The starting design is a 90-residue helical minibinder that sits against the loops and strands of its target, a cupin domain-containing protein from Gammaproteobacteria. Every structure and effect described here is a model's prediction, untested by experiment.

Starting design: SLLSLGEFLKELEKDFSEFAESVMKAKDSDEVFEKARKFRRYLLKKYGKENKKEILKNGRELFLYFLYEGRGFSYKQAEEIWEAFANEAN

Target: APASGYRRRQVGARDPRSGCEMVEVEIPANARLDYPRWGGRPYRQRLWLVEGALRVDYGEQSFHLQRGDRLDFGVDRAVTFATAGQACRYLLV

This is the structural model for those sequences.
């Protein structure tokens, strides 16, 4: 389970009129979070890696992110977030 | 058997924790939604239909705690799972 060392915090005040929100996520080293595909949905997620390193698997594609990298991806395929020897912290919109 | 409010809430918390664990094993969103519908039926059978309002009231908070905050589903995904759980018509 992702509970150990995993942190999720809403960043800034949520604007109730626009519904805009940004979350900050911390994943400890040597962790893996797997999510089932969310079929038929056009939802997009944007990720900014603030610190550390992170692998994002989006279906069959793998993205190896370093500090400062950005990634725009969907939920229409299975998604995995994985860390190796470095913990990471990222913003997600 | 009859449960105090405190015992009811503790049992409900455990039920939602186990539901969240089960959801993470689903292969896709269709399976997640079916698990949510089965979970609703299971809770109504376990606690009785007369407790539906209390199950939904307290369940919303437990749902967000275990799925949105705890397992990291996006808010939009969490809303969809909740609708599958809460929607009596389906």
């Amino acid at each position: 389970a992702p509970a150990s060392g995993y942190r999720r915090r809403q960043v800034g005040a949520r604007d109730p009129r626009s519904g805009c929100e940004m979350v900050e996520v911390e994943i400890p080293a040597n962790a893996r979070l797997d999510y089932p595909r969310w079929g038929g949905r056009p939802y997009r997620q944007r990720l900014w890696l603030v610190e550390g390193a992170l692998r994002v698997d989006y279906g069959e594609q793998s993205f190896h992110l370093q500090r400062g990298d950005r990634l725009d991806f969907g939920v229409d395929r299975a998604v995995t977030f994985a860390t190796a020897g470095q913990a990471c912290r990222y913003l997600l919109v | 058997s009859l449960l105090s409010l405190g015992e009811f809430l503790k049992e409900l918390e455990k039920d939602f924790s186990e539901f969240a664990e089960s959801v993470m094993k689903a292969k896709d969103s269709d399976e997640v939604f079916e698990k949510a519908r089965k979970f609703r039926r299971y809770l109504l059978k376990k606690y009785g239909k007369e407790n539906k309002k209390e199950i939904l009231k307290n369940g919303r908070e437990l749902f967000l705690y275990f799925l949105y905050e705890g397992r990291g589903f996006s808010y939009k995904q969490a809303e969809e799972i909740w609708e599958a759980f809460a929607n009596e018509a389906n």

Target residues are labelled as such, and all others belong to the binder. S29, V32, F33, F73, Q77 and I81 gather around target W38, a loop tryptophan. E80 hydrogen-bonds to target W38 and Y43 and forms a salt bridge with target R41. M24 and F73 lean on target Y35, R71 lies against target P2, and Y68 reaches across to the strands.

What happens when loop residue 27 gains an aromatic ring and helix 3 loses one, with K27W and Y68Q?

Result: Predicted affinity is far lower than for the starting design. K27 only grazes target P36 and R37, whereas Y68 rests against target R8 and hydrogen-bonds to target E21. The mutant cannot be placed reliably on the target. Losing the tyrosine is a plausible cause, though the bulky tryptophan may contribute.

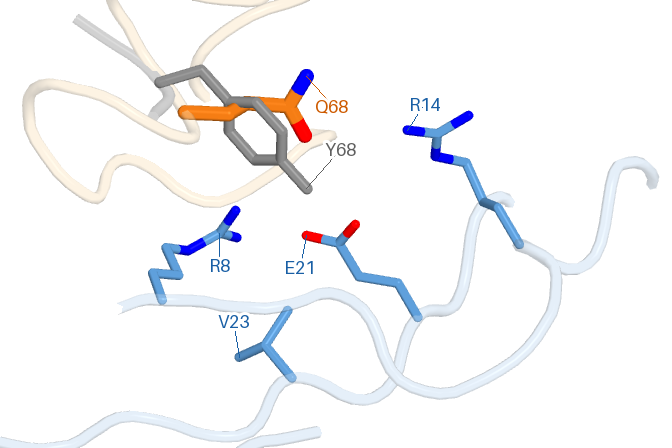
Y68Q, with the old side chain in gray, the new one in orange, and target R8, R14, E21 and V23 in blue. Throughout, dashed lines are the polar contacts of just the one model drawn; only those that persist from model to model count as bonds in the text.

Can smaller polar side chains serve in helices 3 and 4, with Y68S and Q77N?

Result: The pair is computed to be strongly unfavorable, and no dependable binding arrangement emerges. Serine probably cannot span target R8 and E21 as Y68 does, and asparagine has less reach toward target W38 than Q77. Either shortening could be responsible.

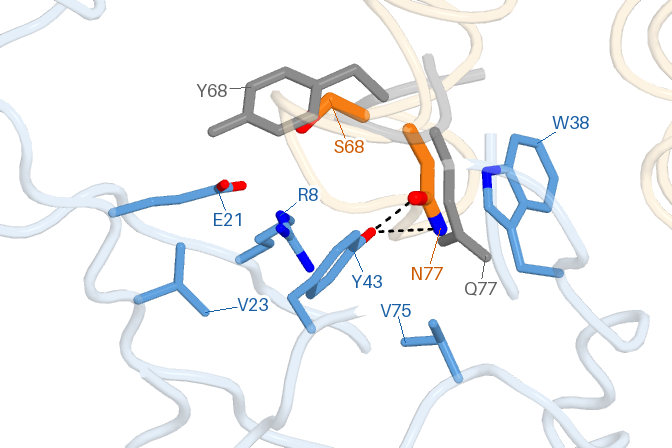
Y68S and Q77N near target R8, E21, W38 and Y43.

What about a hydrophobic residue in the loop and a polar one in helix 2, K27L with V32S?

Result: Predicted affinity decreases sharply. L27 stays as peripheral as the lysine, but where V32 fits against target W38, S32 hardly reaches it. The likelier cause is the loss of nonpolar cover for the tryptophan ring.

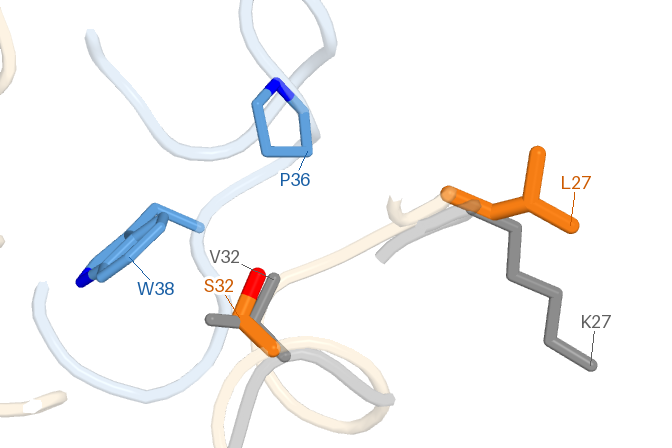
V32S and K27L with target P36 and W38.

Does it matter if helix 3 gives up a pair of charges through E69M and R71N?

Result: Predicted affinity is about the same, and the starting design remains the running best. M69 settles against target R8 and R9, where E69 had little contact. N71 keeps the backbone hydrogen bond to target Y35 but leaves target P2, and Y68 no longer rests on target R8. The gains and losses may cancel.

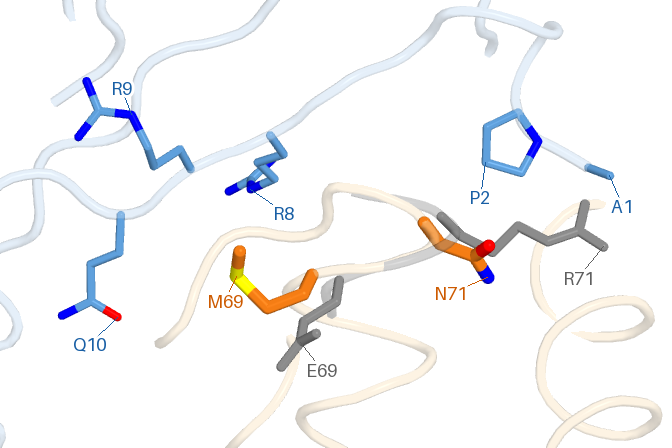
R71N and E69M with target A1, P2, R8, R9 and Q10.

How does the loop after helix 3 respond to G72K and F73Y?

Result: This mutant has much lower predicted affinity. Beforehand, G72 skims target Y6, R8 and Y35, while F73 nestles among target Y35, P36 and W38. Afterwards, the binder's position is uncertain. A lysine in place of flexible glycine could crowd or reshape the loop, but its effect cannot be separated from that of the added hydroxyl.

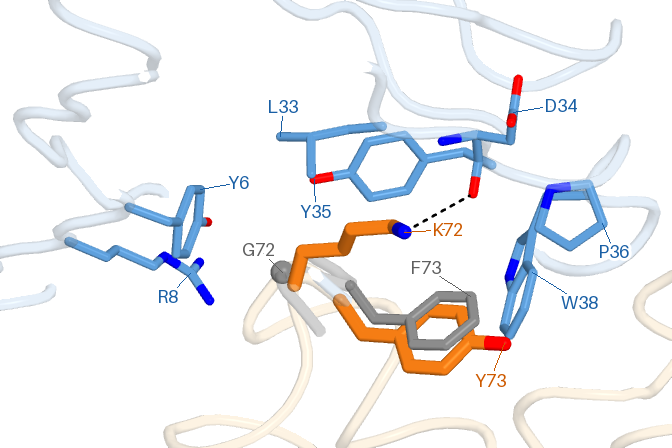
F73Y and G72K among target Y6, R8, Y35, P36 and W38.

What does an acid do early in helix 4, as Y75E?

Result: The mutation is computed to be roughly neutral and is not kept. Y75 makes only glancing contact with target R14 and E21. E75 lies more closely against target E21, but this brings like charges together, which may offset the added contact.

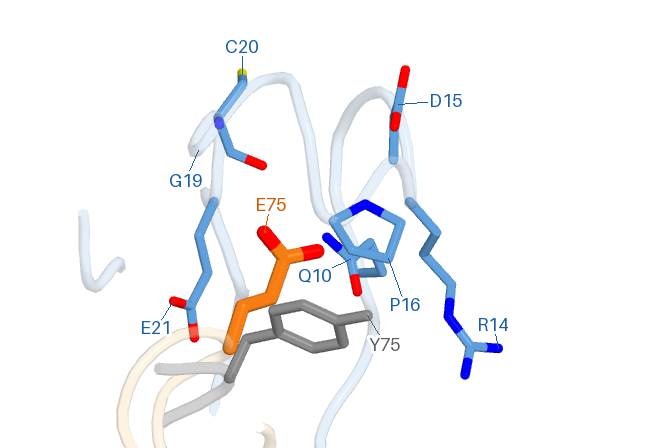
Y75E near target Q10, R14, P16 and E21.

Suppose helix 2 carries a larger side chain, S29Y: what follows?

Result: A large decrease in predicted affinity. S29 hugs the target loop, touching target W38 and hydrogen-bonding to the backbone of target R37 and G39. With tyrosine, no convincing complex forms, which suggests that this close approach leaves no room for a ring.

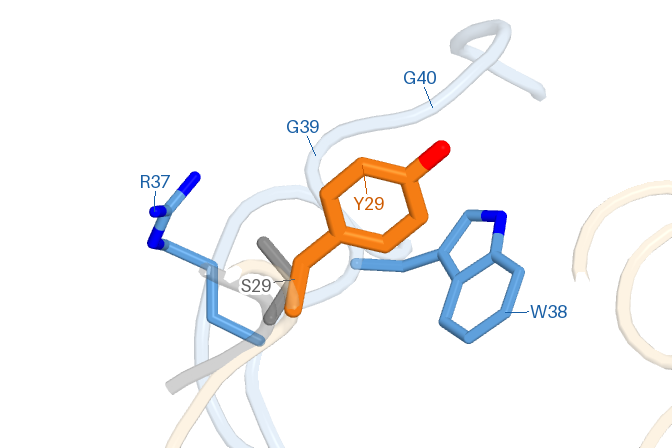
S29Y beside target R37, W38, G39 and G40.

Can a carboxylate take the place of the loop phenylalanine, in F73D?

Result: The swap is computed to be highly unfavorable, and the binder has no well-defined placement. F73 offers a broad nonpolar face to the rings of target Y35, P36 and W38. Aspartate is short and costly to strip of water, so it presumably suits that patch poorly.

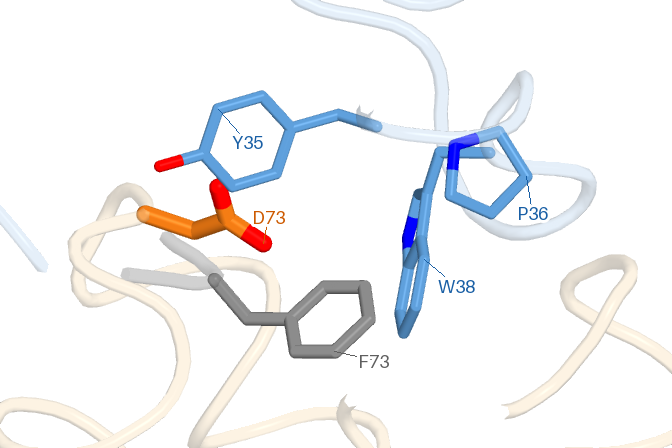
F73D with target Y35, P36 and W38.

What if a glutamate appears in the loop while another leaves helix 4, with K27E and E80A?

Result: Predicted affinity is lower. E27 gains a salt bridge to target R37, but A80 loses the glutamate's links to target W38, R41 and Y43. Elsewhere, new hydrogen bonds reach target A1 and Y43, while K76 ends up near the like charge of target R41. The losses around position 80 seem to outweigh the gains.

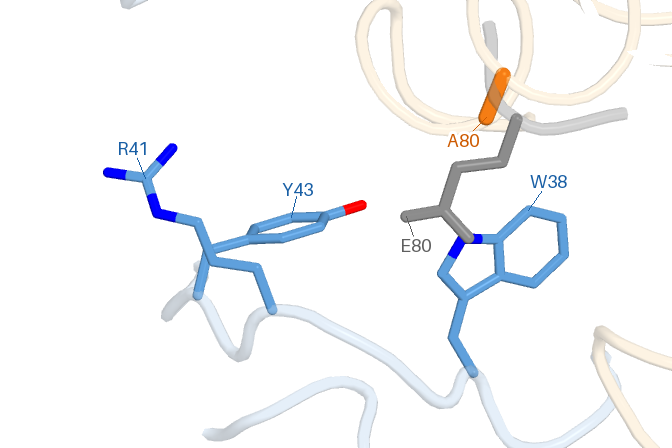
E80A with target W38, R41 and Y43.

How do A26S in the loop and R71Y in helix 3 fare together?

Result: Predicted affinity increases, and this mutant becomes the running best. S26, like the alanine, only brushes target P36. Y71 retains the contact with target P2 and the backbone hydrogen bond to target Y35, and now also lies against target A1 and hydrogen-bonds to its backbone. In addition, K27 makes a backbone hydrogen bond with target R37, and Q77 meets target Y43. The ring's fit at the start of the target chain is an appealing explanation, although neither mutation is tested alone.

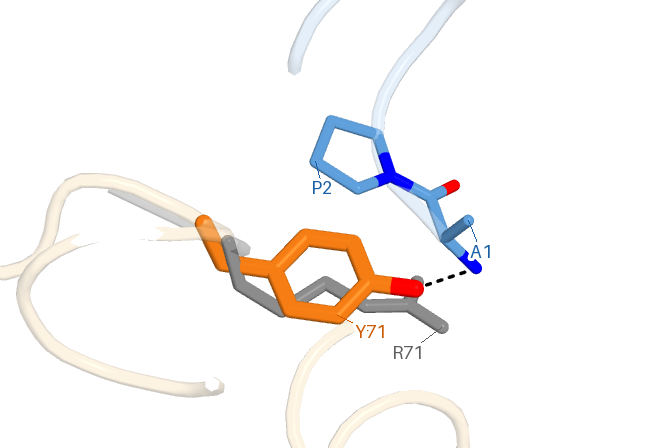
R71Y beside target A1 and P2.

With those mutations carried forward, what does a long, positive side chain do just before helix 4, in S74R?

Result: It is computed to be favorable and joins the running best. S74 scarcely reaches target E21. R74 forms a salt bridge with that glutamate, hydrogen-bonds to its backbone and to target Q45, and lies along target Q45 and L92. Arginine's length and charged tip appear to suit this strand surface, even though E80 loses its salt bridge to target R41.

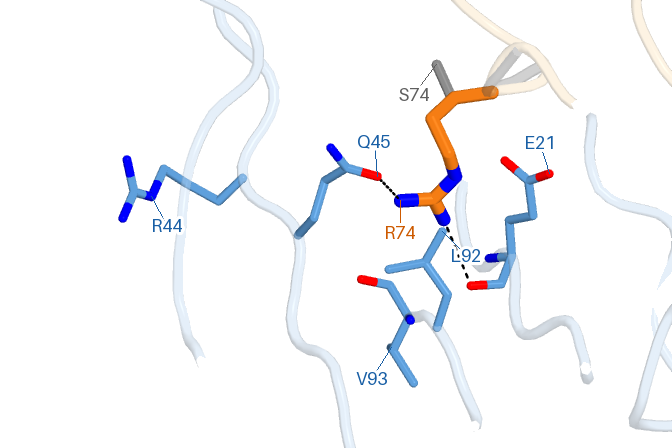
S74R with target E21, R44, Q45, L92 and V93.

Would an aromatic residue suit position 80, as E80Y?

Result: Predicted affinity is far lower than for the running best. Y80 contacts target W38 and hydrogen-bonds to target R41, but the glutamate's hydrogen bonds to target W38 and Y43 disappear. V32 also parts from target W38, and R74 and Y75 shift their contacts. The ring may both remove useful hydrogen-bond acceptors and disturb the surrounding fit.

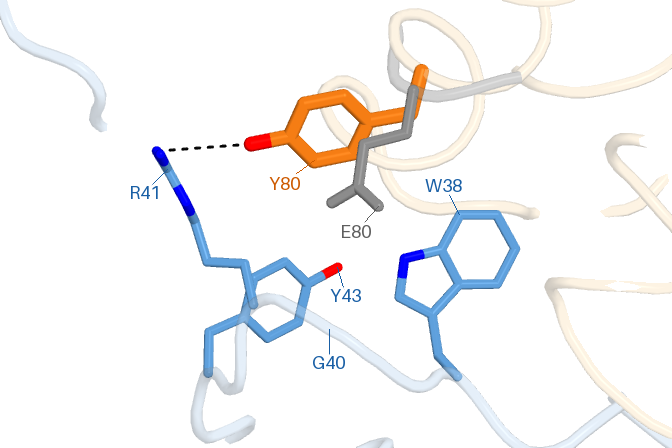
E80Y with target W38, G40, R41 and Y43.

What happens when F73Y is paired with Y75R?

Result: Predicted affinity decreases. Y73 still sits among target Y35, P36 and W38, and its backbone bonds to target R8. R75, however, gives up the contacts that Y75 now makes with target P16, R17 and E21. Its neighbor R74 gains a bond to the backbone of target R44 but loses its polar links to target E21 and Q45. That disruption may explain the decrease, without clearing Y73 of a role.

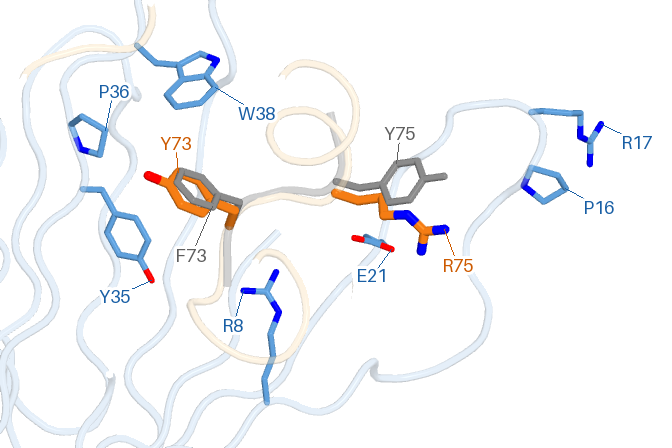
F73Y and Y75R with target P16, R17, E21, Y35, P36 and W38.

How does a compact hydrophobic residue behave in helix 4, with E80V?

Result: The mutation is computed to be unfavorable. V80 touches target W38 but cannot reproduce the hydrogen bonds to target W38 and Y43. Alanine, tyrosine and valine all forfeit those bonds, suggesting that this position depends on polar pairing more than on bulk.

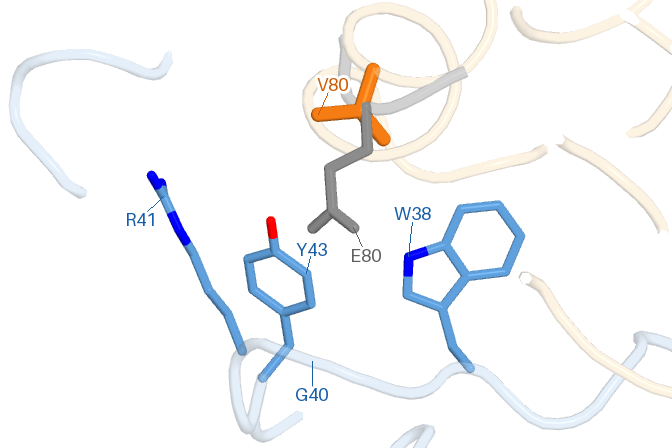
E80V with target W38, G40, R41 and Y43.

What comes of removing a loop side chain altogether, in K27G?

Result: Predicted affinity is essentially unchanged, and the running best keeps K27. Glycine makes the same backbone-to-backbone hydrogen bond with target R37, so the lysine side chain seems to contribute little.

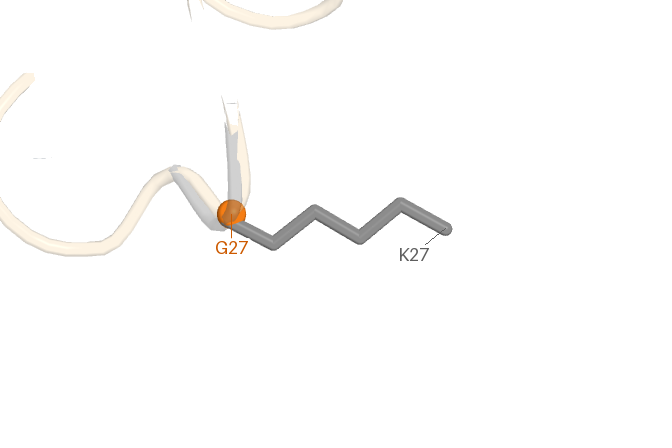
K27G, with no target residue near enough to be drawn.

What about F63I in helix 3 together with a proline early in helix 4, K76P?

Result: Predicted affinity is higher, and both mutations enter the running best. Position 63 has no lasting contact with the target before or after, and P76 rests on target Y43 as the lysine did. Nearby, R74 now touches and hydrogen-bonds to target Y43, and Y75 moves from target P16 to target R14. R74 loses its packing against target Q45, as does Q77 against target Y43. Proline is often tolerated near the start of a helix and may help position its neighbors, but an indirect effect of I63 is also possible.

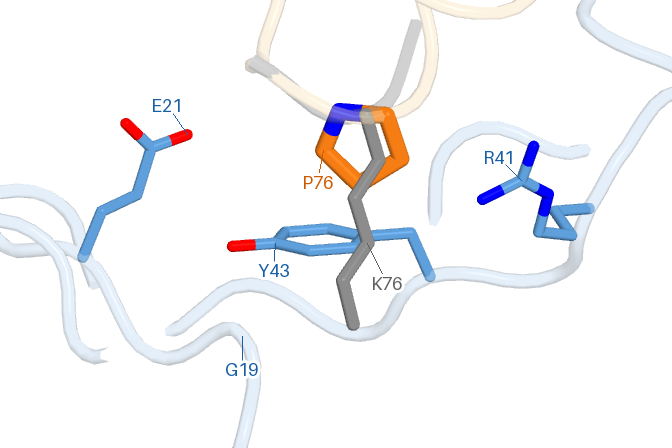
K76P with target G19, E21, R41 and Y43.

How does helix 4 respond to added lysines, I81K and E83K?

Result: Predicted affinity decreases steeply. In the running best, I81 lies against target W38 and E83 forms a salt bridge with target R41; the mutant's placement is too uncertain to assign contacts. One lysine would put a charge in the tryptophan's nonpolar surroundings, and the other would turn attraction into repulsion. Either could account for the loss.

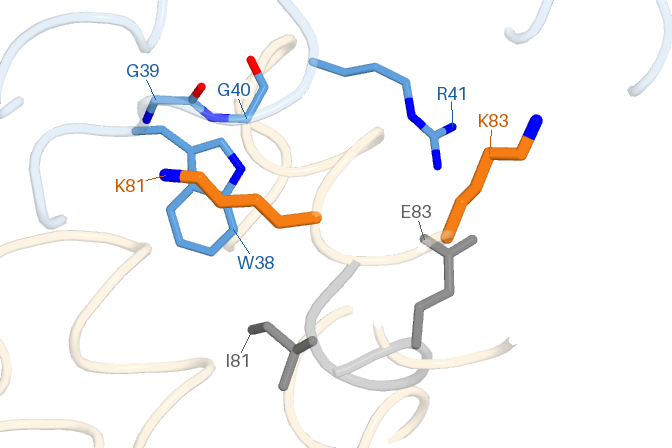
I81K and E83K laid onto the earlier design's pose, with target W38, G39, G40 and R41.

Does an extra negative charge in the loop after helix 4, N87D, make a difference?

Result: Predicted affinity stays about level, so the mutation is not carried forward. Neither asparagine nor aspartate holds a contact with the target. E80 regains its salt bridge to target R41, with no evident benefit overall.

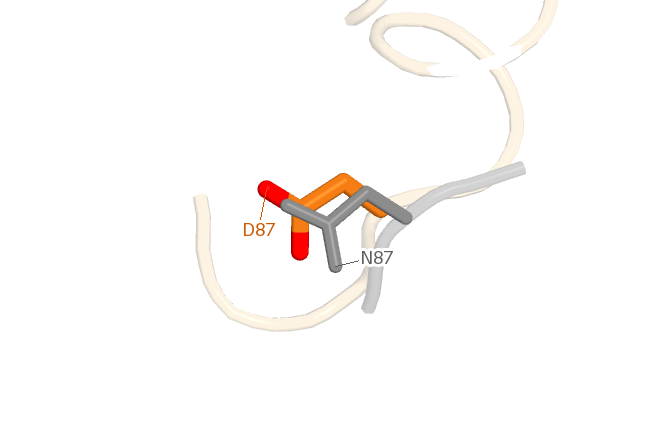
N87D, with no target residue within drawing range.

The best design overall carries A26S, F63I, R71Y, S74R and K76P. Its predicted affinity is far higher than that of the starting design, and its interface is modelled with confidence.

Final design: SLLSLGEFLKELEKDFSEFAESVMKSKDSDEVFEKARKFRRYLLKKYGKENKKEILKNGRELILYFLYEGYGFRYPQAEEIWEAFANEAN

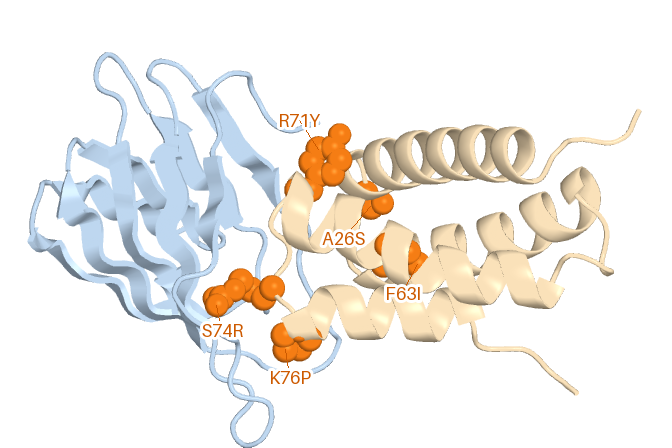
The whole final complex, with the target in pale blue, the binder in pale orange, and side chains that differ from the start as orange spheres.

What, then, does this target want from a binder? The predictions favor a close, largely nonpolar enclosure for target W38, built from V32, F33, F73 and I81 and edged by Q77. They favor a small residue at 29, where the backbones meet, an aromatic ring at 73 against target Y35 and P36, and glutamate at 80 to accept a hydrogen bond from the tryptophan. Acidic side chains complement the target's loop arginines, with D28 pairing with target R37, and E79 and E83 with target R41.

Toward the strands, the clearest predicted gain is arginine at 74, which reaches target E21, Y43, Q45 and L92. The favored design also has tyrosines at 68, 71 and 75, against target R8, P2 and R14 respectively, and proline at 76 against target Y43, though the support for these comes from paired mutations. The side chains at 27 and 87 appear to matter little.

The predictions argue against bulk at 29, an acid at 73 and replacing the glutamate at 80. With less certainty about the individual mutation, they also discourage shrinking Y68, making position 32 polar, and placing positive charges at 72, 75, 81 or 83.